The target, a sensory transduction regulator from Streptomycetaceae: MQGYTLVAAATNPTCTGPNTVAPTLAGLITQGHGCLGVDLVLYKDADGNQYNLALFTMKDQGDIAHLITVLGSHPEAYQAAVHIPPKDSGLRQLPPGSGLVQDFAASGHGMLLGMGQWSDGRTADLDKLSNQLSPLTEAVIRNVPA

The starting design, an 89-residue minibinder: MKKPLLFLKVIPRPGGVRLVFERLDPDYDYSDKKSRKKKPFRLVIDSKDGLTEEHVEELRRGLAPFFSSPEELEAYIEDLKERLKRFFQ

Co-folded model of the target and the binder:
């Protein structure tokens, strides 16, 4: 992806295990009709901004629409907690309360949770940060098989 | 069979959040995204405003492909109304 560098990636057959998603989101996924696995990625850009993405493969497409609405109503409760930045990445883990934008996407049985954070954790200019997250979520969800 | 893509963006705002619903149809021409073509569906909701009747009509049109029946979509819209109210109580 031009302008973005892949920093970390993992594939997990368990969608709700430790260090995958916040406990509240894990509960909602477990209460649905099932999840086959999750792909987790961390990107950075040249300014050190961080972009975490989690792509869940869901058994039932109906679960995805429900989850996206729930996530939109309580975005702070449902963050994917997917990566501590690798020590040699040039990134640092941002403190609680840092500014965060989210982008949730759906295609077929794929549910994508994307999160973007400024390198300094600031809460300003989040519309701009959302515009910087969107190309990544579009690229990832477009590669989900139809 | 190609499927449409659904996006929901959540952007914190003073006193609430901004929700942006978007659908990209399979035939959407990404090479001309700024000049003469718009995304087939885009709806912006500021959470302070709740869901208006206009929002509900746009959600019915835009989200229909992601639900197996109109009844399920209506239940979804009612759930969203209630959740937006509770978000600010």
């Amino acid at each position: 992806m031009q302008g973005y560098t892949l920093v970390a990636a993992a594939t997990n057959p368990t969608c709700t295990g430790p260090n995958t998603v916040a406990p509240t989101l894990a509960g909602l996924i477990t209460q649905g009709h099932g999840c086959l696995g999750v792909d987790l990625v961390l990107y950075k850009d040249a300014d050190g901004n961080q972009y975490n993405l989690a792509l869940f493969t869901m058994k039932d497409q109906g679960d995805i629409a429900h989850l996206i609405t729930v996530l939109g109503s309580h975005p702070e409760a449902y963050q994917a907690a997917v990566h501590i930045p690798p020590k040699d990445s040039g990134l640092r883990q941002l403190p609680p309360g840092s500014g965060l934008v989210q982008d949730f996407a759906a295609s077929g049985h794929g549910m994508l949770l994307g999160m973007g954070q400024w390198s300094d954790g600031r809460t300003a200019d989040l519309d701009k940060l959302s515009n910087q997250l969107s190309p990544l979520t579009e690229a990832v969800i477009r590669n989900v098989p139809a | 069979m190609k499927k449409p893509l659904l996006f929901l963006k959540v952007i914190p705002r003073p006193g609430g959040v901004r929700l942006v619903f978007e659908r990209l149809d399979p035939d959407y021409d990404y090479s001309d995204k700024k000049s003469r073509k718009k995304k087939p569906f885009r709806l912006v909701i500021d959470s302070k405003d709740g869901l208006t009747e206009e929002h509900v009509e746009e959600l019915r049109r835009g989200l229909a492909p992601f639900f197996s029946s109109p009844e399920e979509l209506e239940a979804y819209i009612e759930d969203l109304k209630e959740r937006l109210k509770r978000f600010f109580q």

The site centered on a target strand running from V101 to S107, with helical residues Q61 to E76 on one side and L126 to R142 on the other. The binder laid its first strand alongside, with backbone hydrogen bonds from its L6, L8 and V10 to the target's A106, F104 and Q102. Its second helix rested near the target's T69 and S73.

All structures and outcomes here were computed, and none was measured in an experiment. Each mutant changed the binder and was compared with the working design, meaning the best one up to that point.

Basically, P12D+F87V pushed predicted binding downward. The binder's P12 had rested against the target's L126, and its F87 against the target's S73. The mutant could not be placed reliably, so its new contacts are unknown. A charge beside leucine and the loss of a large ring are both plausible costs.

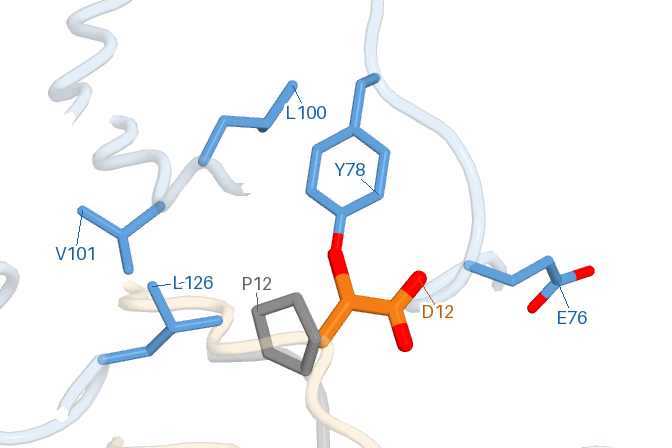
P12D near the target's L100, V101 and L126, with the old side chain in gray, the new one in orange and target residues in blue. Dashes in these pictures mark polar contacts in a single prediction; the text goes by what most predictions agree on, which may be fewer bonds.

L5F+I11N against this target: strongly unfavorable in the prediction. The binder's L5 had touched the target's S107 and R142, while I11 lay against the target's L126, D127 and S130. No trustworthy complex emerged. Phenylalanine may have been too bulky, or asparagine too polar to replace isoleucine's packing.

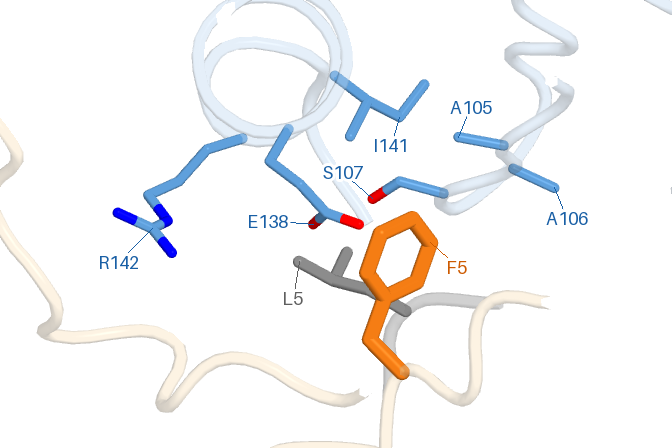
L5F with the target's S107, I141 and R142.

I'd call L6V+V10M a heavy loser for predicted binding. Both binder positions had hydrogen-bonded to the target strand, and V10 also nestled against the target's P75 and F104. The model found no convincing placement. Valine and methionine can still make those backbone bonds, so I suspect side-chain fit, perhaps that of the longer methionine.

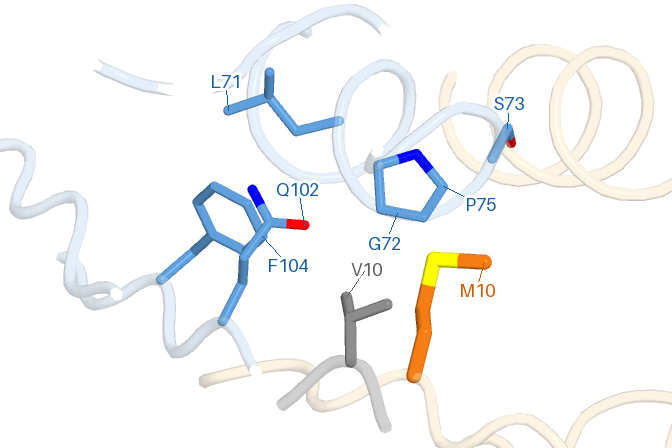
V10M near the target's P75, Q102 and F104, with the mutant laid onto the earlier design's pose.

For the L5P+L6F mutant, the expected strength of binding shrank sharply. The binder's L5 had contacted the target's S107 and R142, and L6 had paired with the target's A106, but the mutant's position was uncertain. Proline lacks a backbone NH and tends to distort strands, making it a likely suspect, though the added ring could also have interfered.

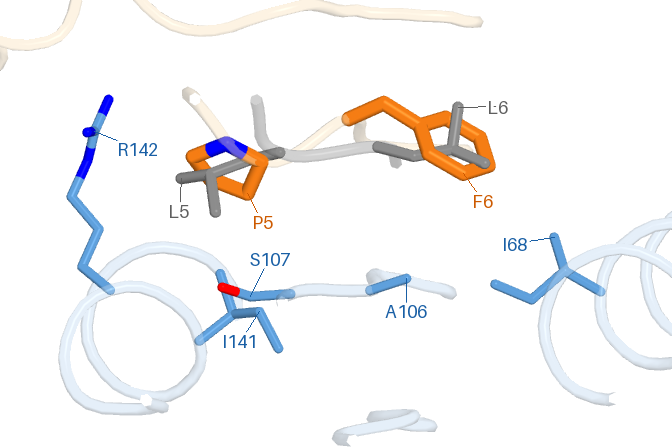
L5P+L6F near the target's I68, A106, S107 and R142.

With F7I+R83N, the working design was outperformed as a predicted binder. The binder's F7 had leaned on the target's A105, E138 and I141, whereas I7 met D103, T137 and E138. At binder position 83, arginine had touched the target's V70 and S73, and asparagine kept the S73 contact while hydrogen-bonding to its backbone. Isoleucine's preference for strands and the new bond could each have helped. Both mutations were carried forward.

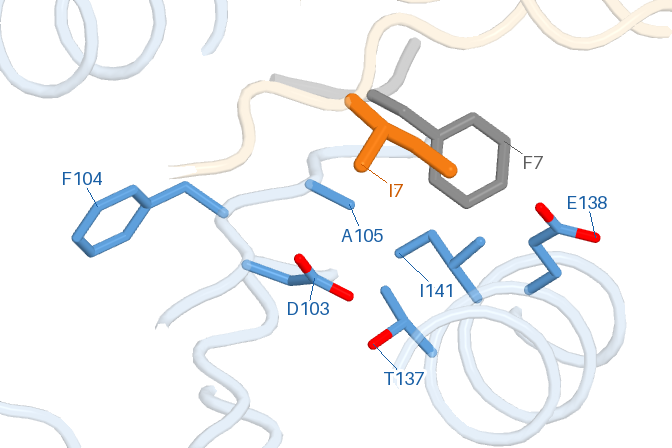
F7I among the target's D103, A105, T137, E138 and I141.

Basically, I11Q+F87I pushed computed binding far downward. The binder's Q11 held none of isoleucine's contacts with the target's L126, D127 and S130. Binder residue 87, now modelled against the target's P75, met S73 instead as isoleucine. The whole binder shifted, losing P12's contact with the target's V101 and the salt bridges from R18 and K39 to the target's D127 and E138. As with asparagine, a polar residue at 11 may have loosened an anchor.

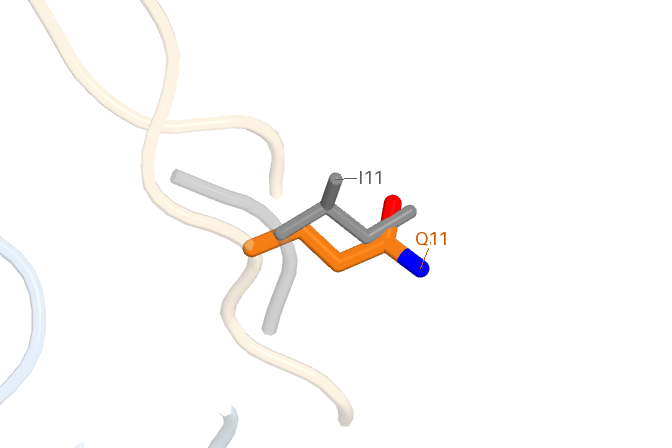
I11Q with the old binder laid onto the new pose, where no target residue is close enough to be drawn.

I7A+R13E at this site: predicted to be very unfavorable. The binder's I7 had reached the target's D103, T137 and E138, but alanine only grazed F104. Reversing the charge at binder position 13 removed its salt bridge to the target's D127. The binder's L5 and V10 also lost touch with the target's R142 and F104, respectively. Lost packing and acid facing acid probably both hurt.

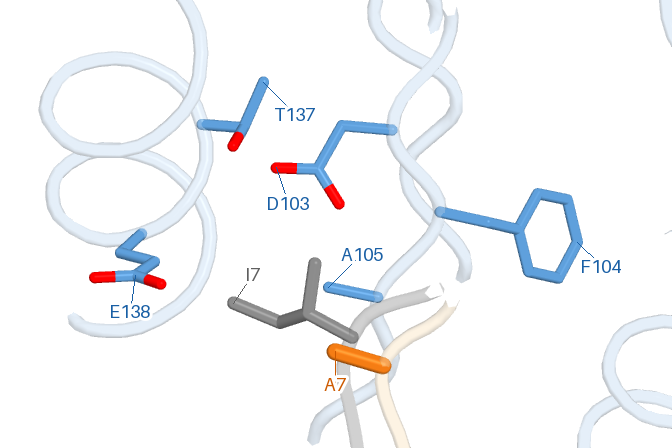
I7A with the target's D103, F104, T137 and E138.

I'd call K3H+L8I a winner for predicted binding. The binder's K3 had no lasting contact, while histidine settled against the target's G108. Binder residue 8 kept its backbone bond to the target's F104, and its side-chain contact moved from F104 to I68. The gain may reflect a longer interface or another strand-friendly isoleucine, and it came despite the binder's L5 losing contact with the target's R142. Both mutations joined the working design.

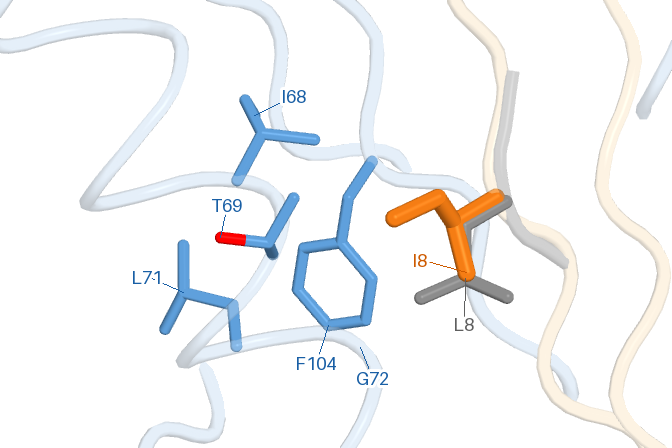
L8I near the target's I68, G72 and F104.

For the L5I+F87Y mutant, the expected strength of binding grew. The binder's L5 had been touching the target's I141, and isoleucine reached R142 as well. The binder's F87 had no stable partner by then, but tyrosine, which adds a hydroxyl to the ring, hydrogen-bonded to the target's E76. The binder's P4 also gained a backbone bond to the target's S107, while its I7 and I8 lost contact with the target's E138 and I68. Either mutation could have driven the gain, and both were kept.

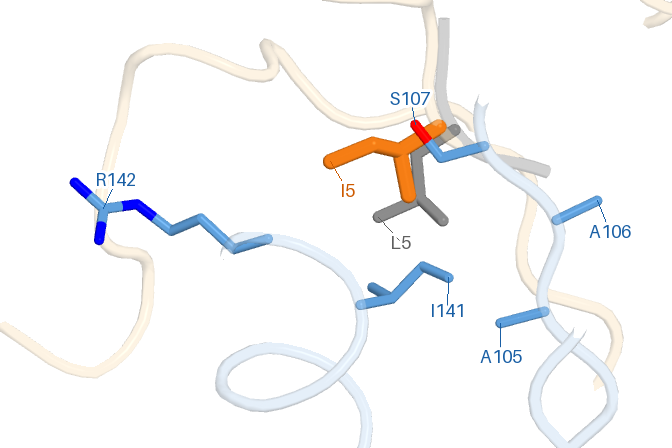
L5I beside the target's S107, I141 and R142.

Set against I5L+N83R, the working design remained the better predicted binder. Leucine at binder position 5 kept the target's I141 but traded R142 for S107. Arginine at 83 still touched the target's S73 and hydrogen-bonded to H74, but lacked asparagine's bond to the S73 backbone. The binder's H3 also lost the target's A146. New contacts elsewhere, including binder I7 with target E138, apparently did not compensate.

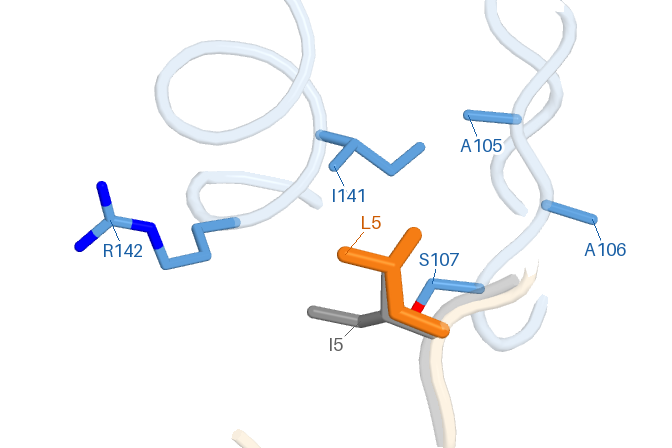
I5L with the target's A105, S107, I141 and R142.

Basically, H3K+R18K nudged nothing in a helpful direction: predicted binding went down. The binder's H3 had lain against the target's G108 and A146, with a backbone bond to S107, whereas lysine merely brushed that area. The binder's P4 lost its bond to the target's S107 too, though a few contacts formed elsewhere. Since K18 preserved the salt bridge to the target's D127, losing the ring at position 3 seems the likelier cause.

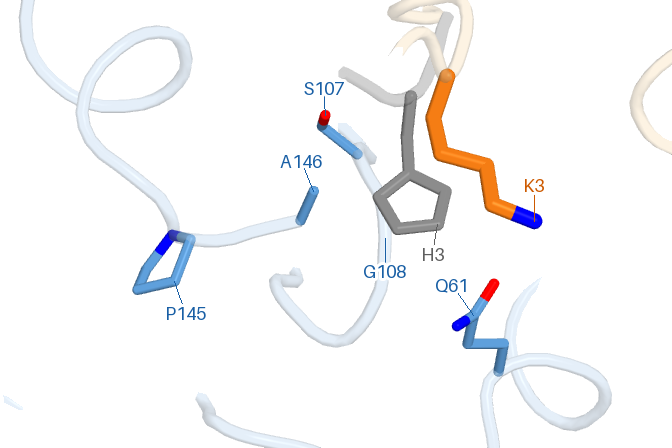
H3K near the target's S107, G108 and A146.

K9M+E22D with this target: computed to be highly unfavorable. The binder's K9 had hydrogen-bonded to the target's S134, and its E22 had sat near the like-charged target E138. No dependable pose was found. Methionine cannot replace lysine's charged tip and aspartate keeps the negative charge, so the pair plausibly sacrificed a bond without relieving the repulsion.

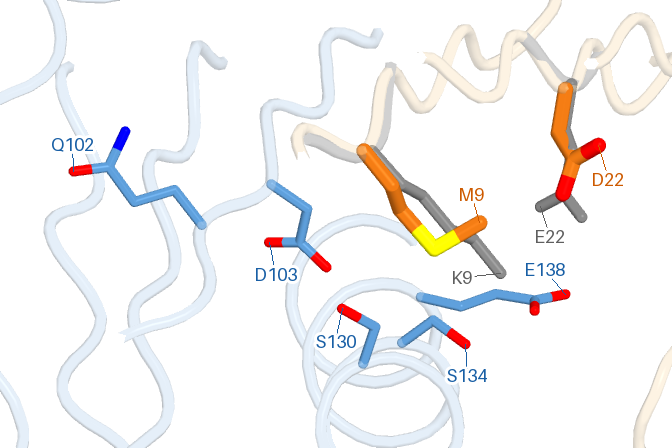
K9M+E22D near the target's D103, S134 and E138.

I'd call I5L+R13E a loser for predicted binding. Leucine at binder position 5 again exchanged the target's R142 for S107, and the binder's H3 again lost the target's A146. Glutamate at 13 gave up the salt bridge to the target's D127. The recurring contact changes suggest that isoleucine fits position 5 better, although the charge reversal could also explain the drop.

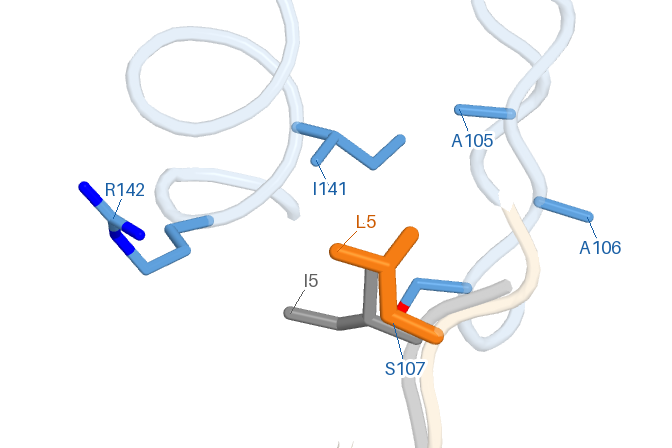
I5L next to the target's A106, S107, I141 and R142.

For the H3F+V10I mutant, the modelled strength of binding stayed about the same. The binder's F3 kept histidine's contacts with the target's S107, G108 and A146 and added Q61. Its I10 kept valine's backbone bond and contacts with the target's P75 and F104, while also leaning on Q102. Swapping one ring for another and one beta-branched residue for another seemed tolerable, but neither was adopted.

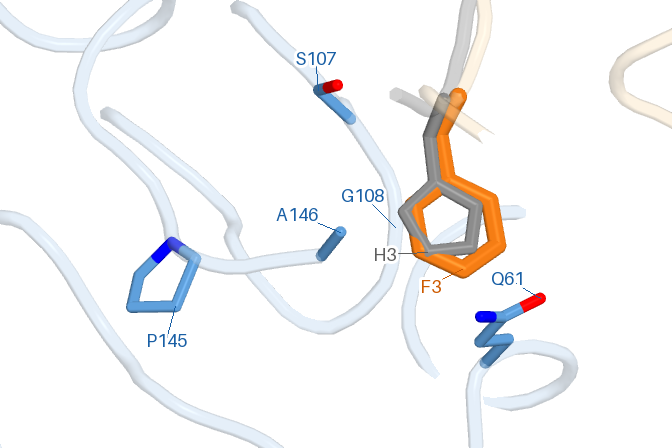
H3F with the target's Q61, S107, G108 and A146.

Against I11M+E22M, the working design was by far the better predicted binder. Methionine at binder position 11 kept the target's D127 and S130 but traded L126 for V101. At 22, methionine removed the like charge near the target's E138 and hardly touched it. The binder's K9 gained a salt bridge to the target's D103, but its P4, P12 and K39 lost the target's S107, V101 and E138, respectively. Position 11 may need isoleucine's shape as well as its hydrophobicity.

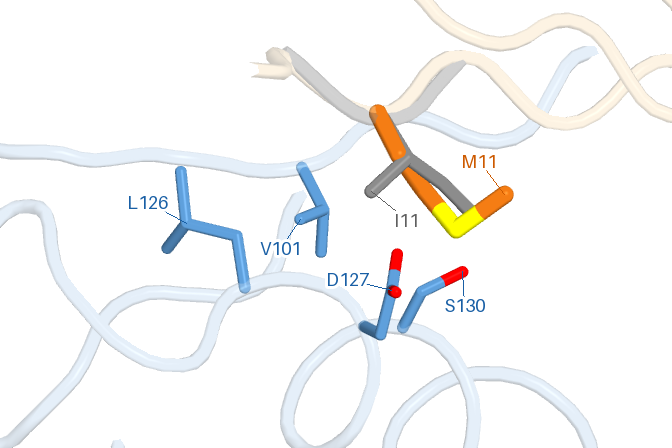
I11M among the target's V101, L126, D127 and S130.

Basically, Y28L+D79P pushed predicted binding nowhere. The binder's Y28 had only skimmed the target's R142, and L28 made a backbone hydrogen bond to it. Proline at binder position 79 lost aspartate's bond to the target's S73, while the neighboring L80 gained contact with the target's T69. Gains and losses may have cancelled, even with a proline in a helix, and the working design stood.

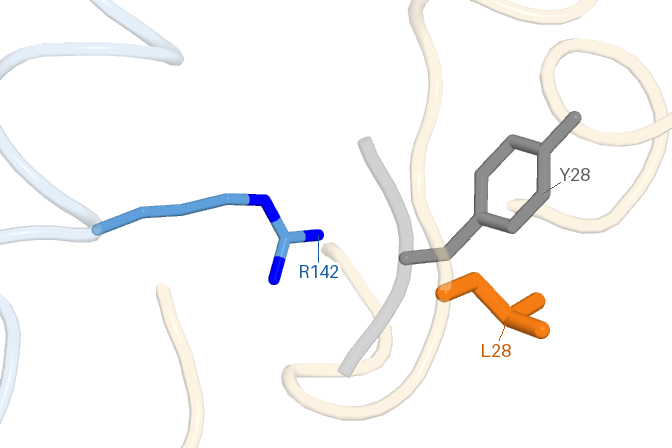
Y28L beside the target's R142.

R18A+Y30K on this surface: unfavorable by prediction. Alanine removed the salt bridge from the binder's R18 to the target's D127. The binder's K30 formed a salt bridge to the target's E138, which tyrosine had scarcely reached, but its K39 lost one to that same residue. The bond from binder P4 to target S107 also went. The new lysine seems to have replaced an existing interaction, leaving the other losses uncovered.

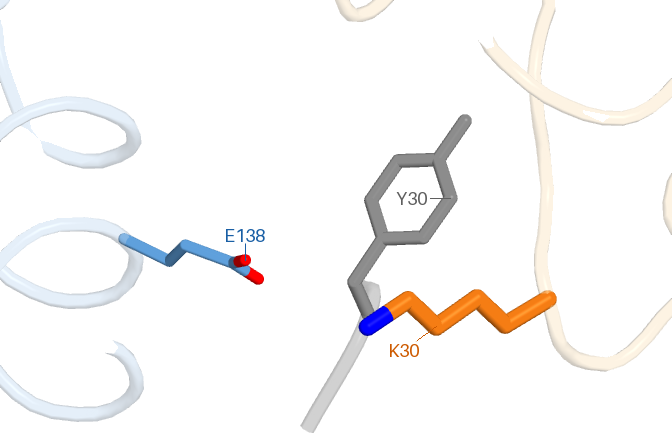
Y30K near the target's E138, with the old binder laid onto the new pose.

The best design overall carried K3H+L5I+F7I+L8I+R83N+F87Y. It was predicted to bind far better than the start, with a confidently modelled interface.

Its sequence: MKHPILIIKVIPRPGGVRLVFERLDPDYDYSDKKSRKKKPFRLVIDSKDGLTEEHVEELRRGLAPFFSSPEELEAYIEDLKENLKRYFQ

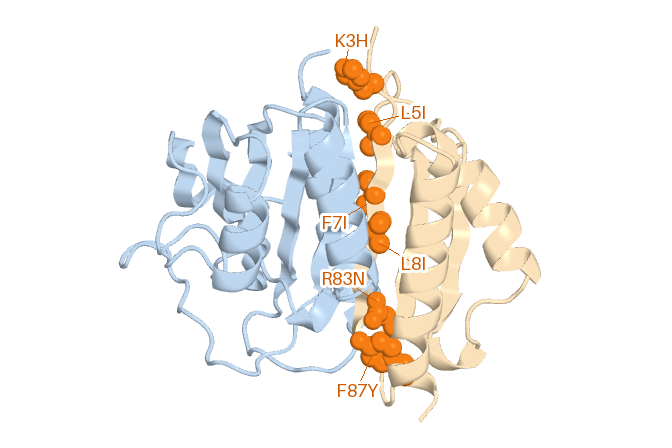
The whole final complex, with the target in pale blue, the binder in pale orange and side chains that differ from the start as orange spheres.

Because mutations always came in pairs, the preferences at individual positions are inferences. Above all, the predictions favor an intact binder strand, with positions 6, 8 and 10 bonded to the target's A106, F104 and Q102. They favor beta-branched hydrophobic side chains along it: isoleucine at 5 against the target's I141 and R142, at 7 against D103 and T137, at 8, and at 11 against L126, D127 and S130, with valine or isoleucine at 10. A ring at binder position 3 appears to suit the target's G108 and A146.

Around that strand, the predictions favor positive charges at binder positions 13 and 18 for the target's D127, and lysines at 9 and 39 for the target's S134 and E138. On the binder's second helix, they favor asparagine at 83 and tyrosine at 87, hydrogen-bonding to the target's S73, H74 and E76. They argue against proline or phenylalanine at binder position 5, alanine at 7, methionine at 9 or 10, polar or flexible replacements at 11, and acidic residues at 12 or 13.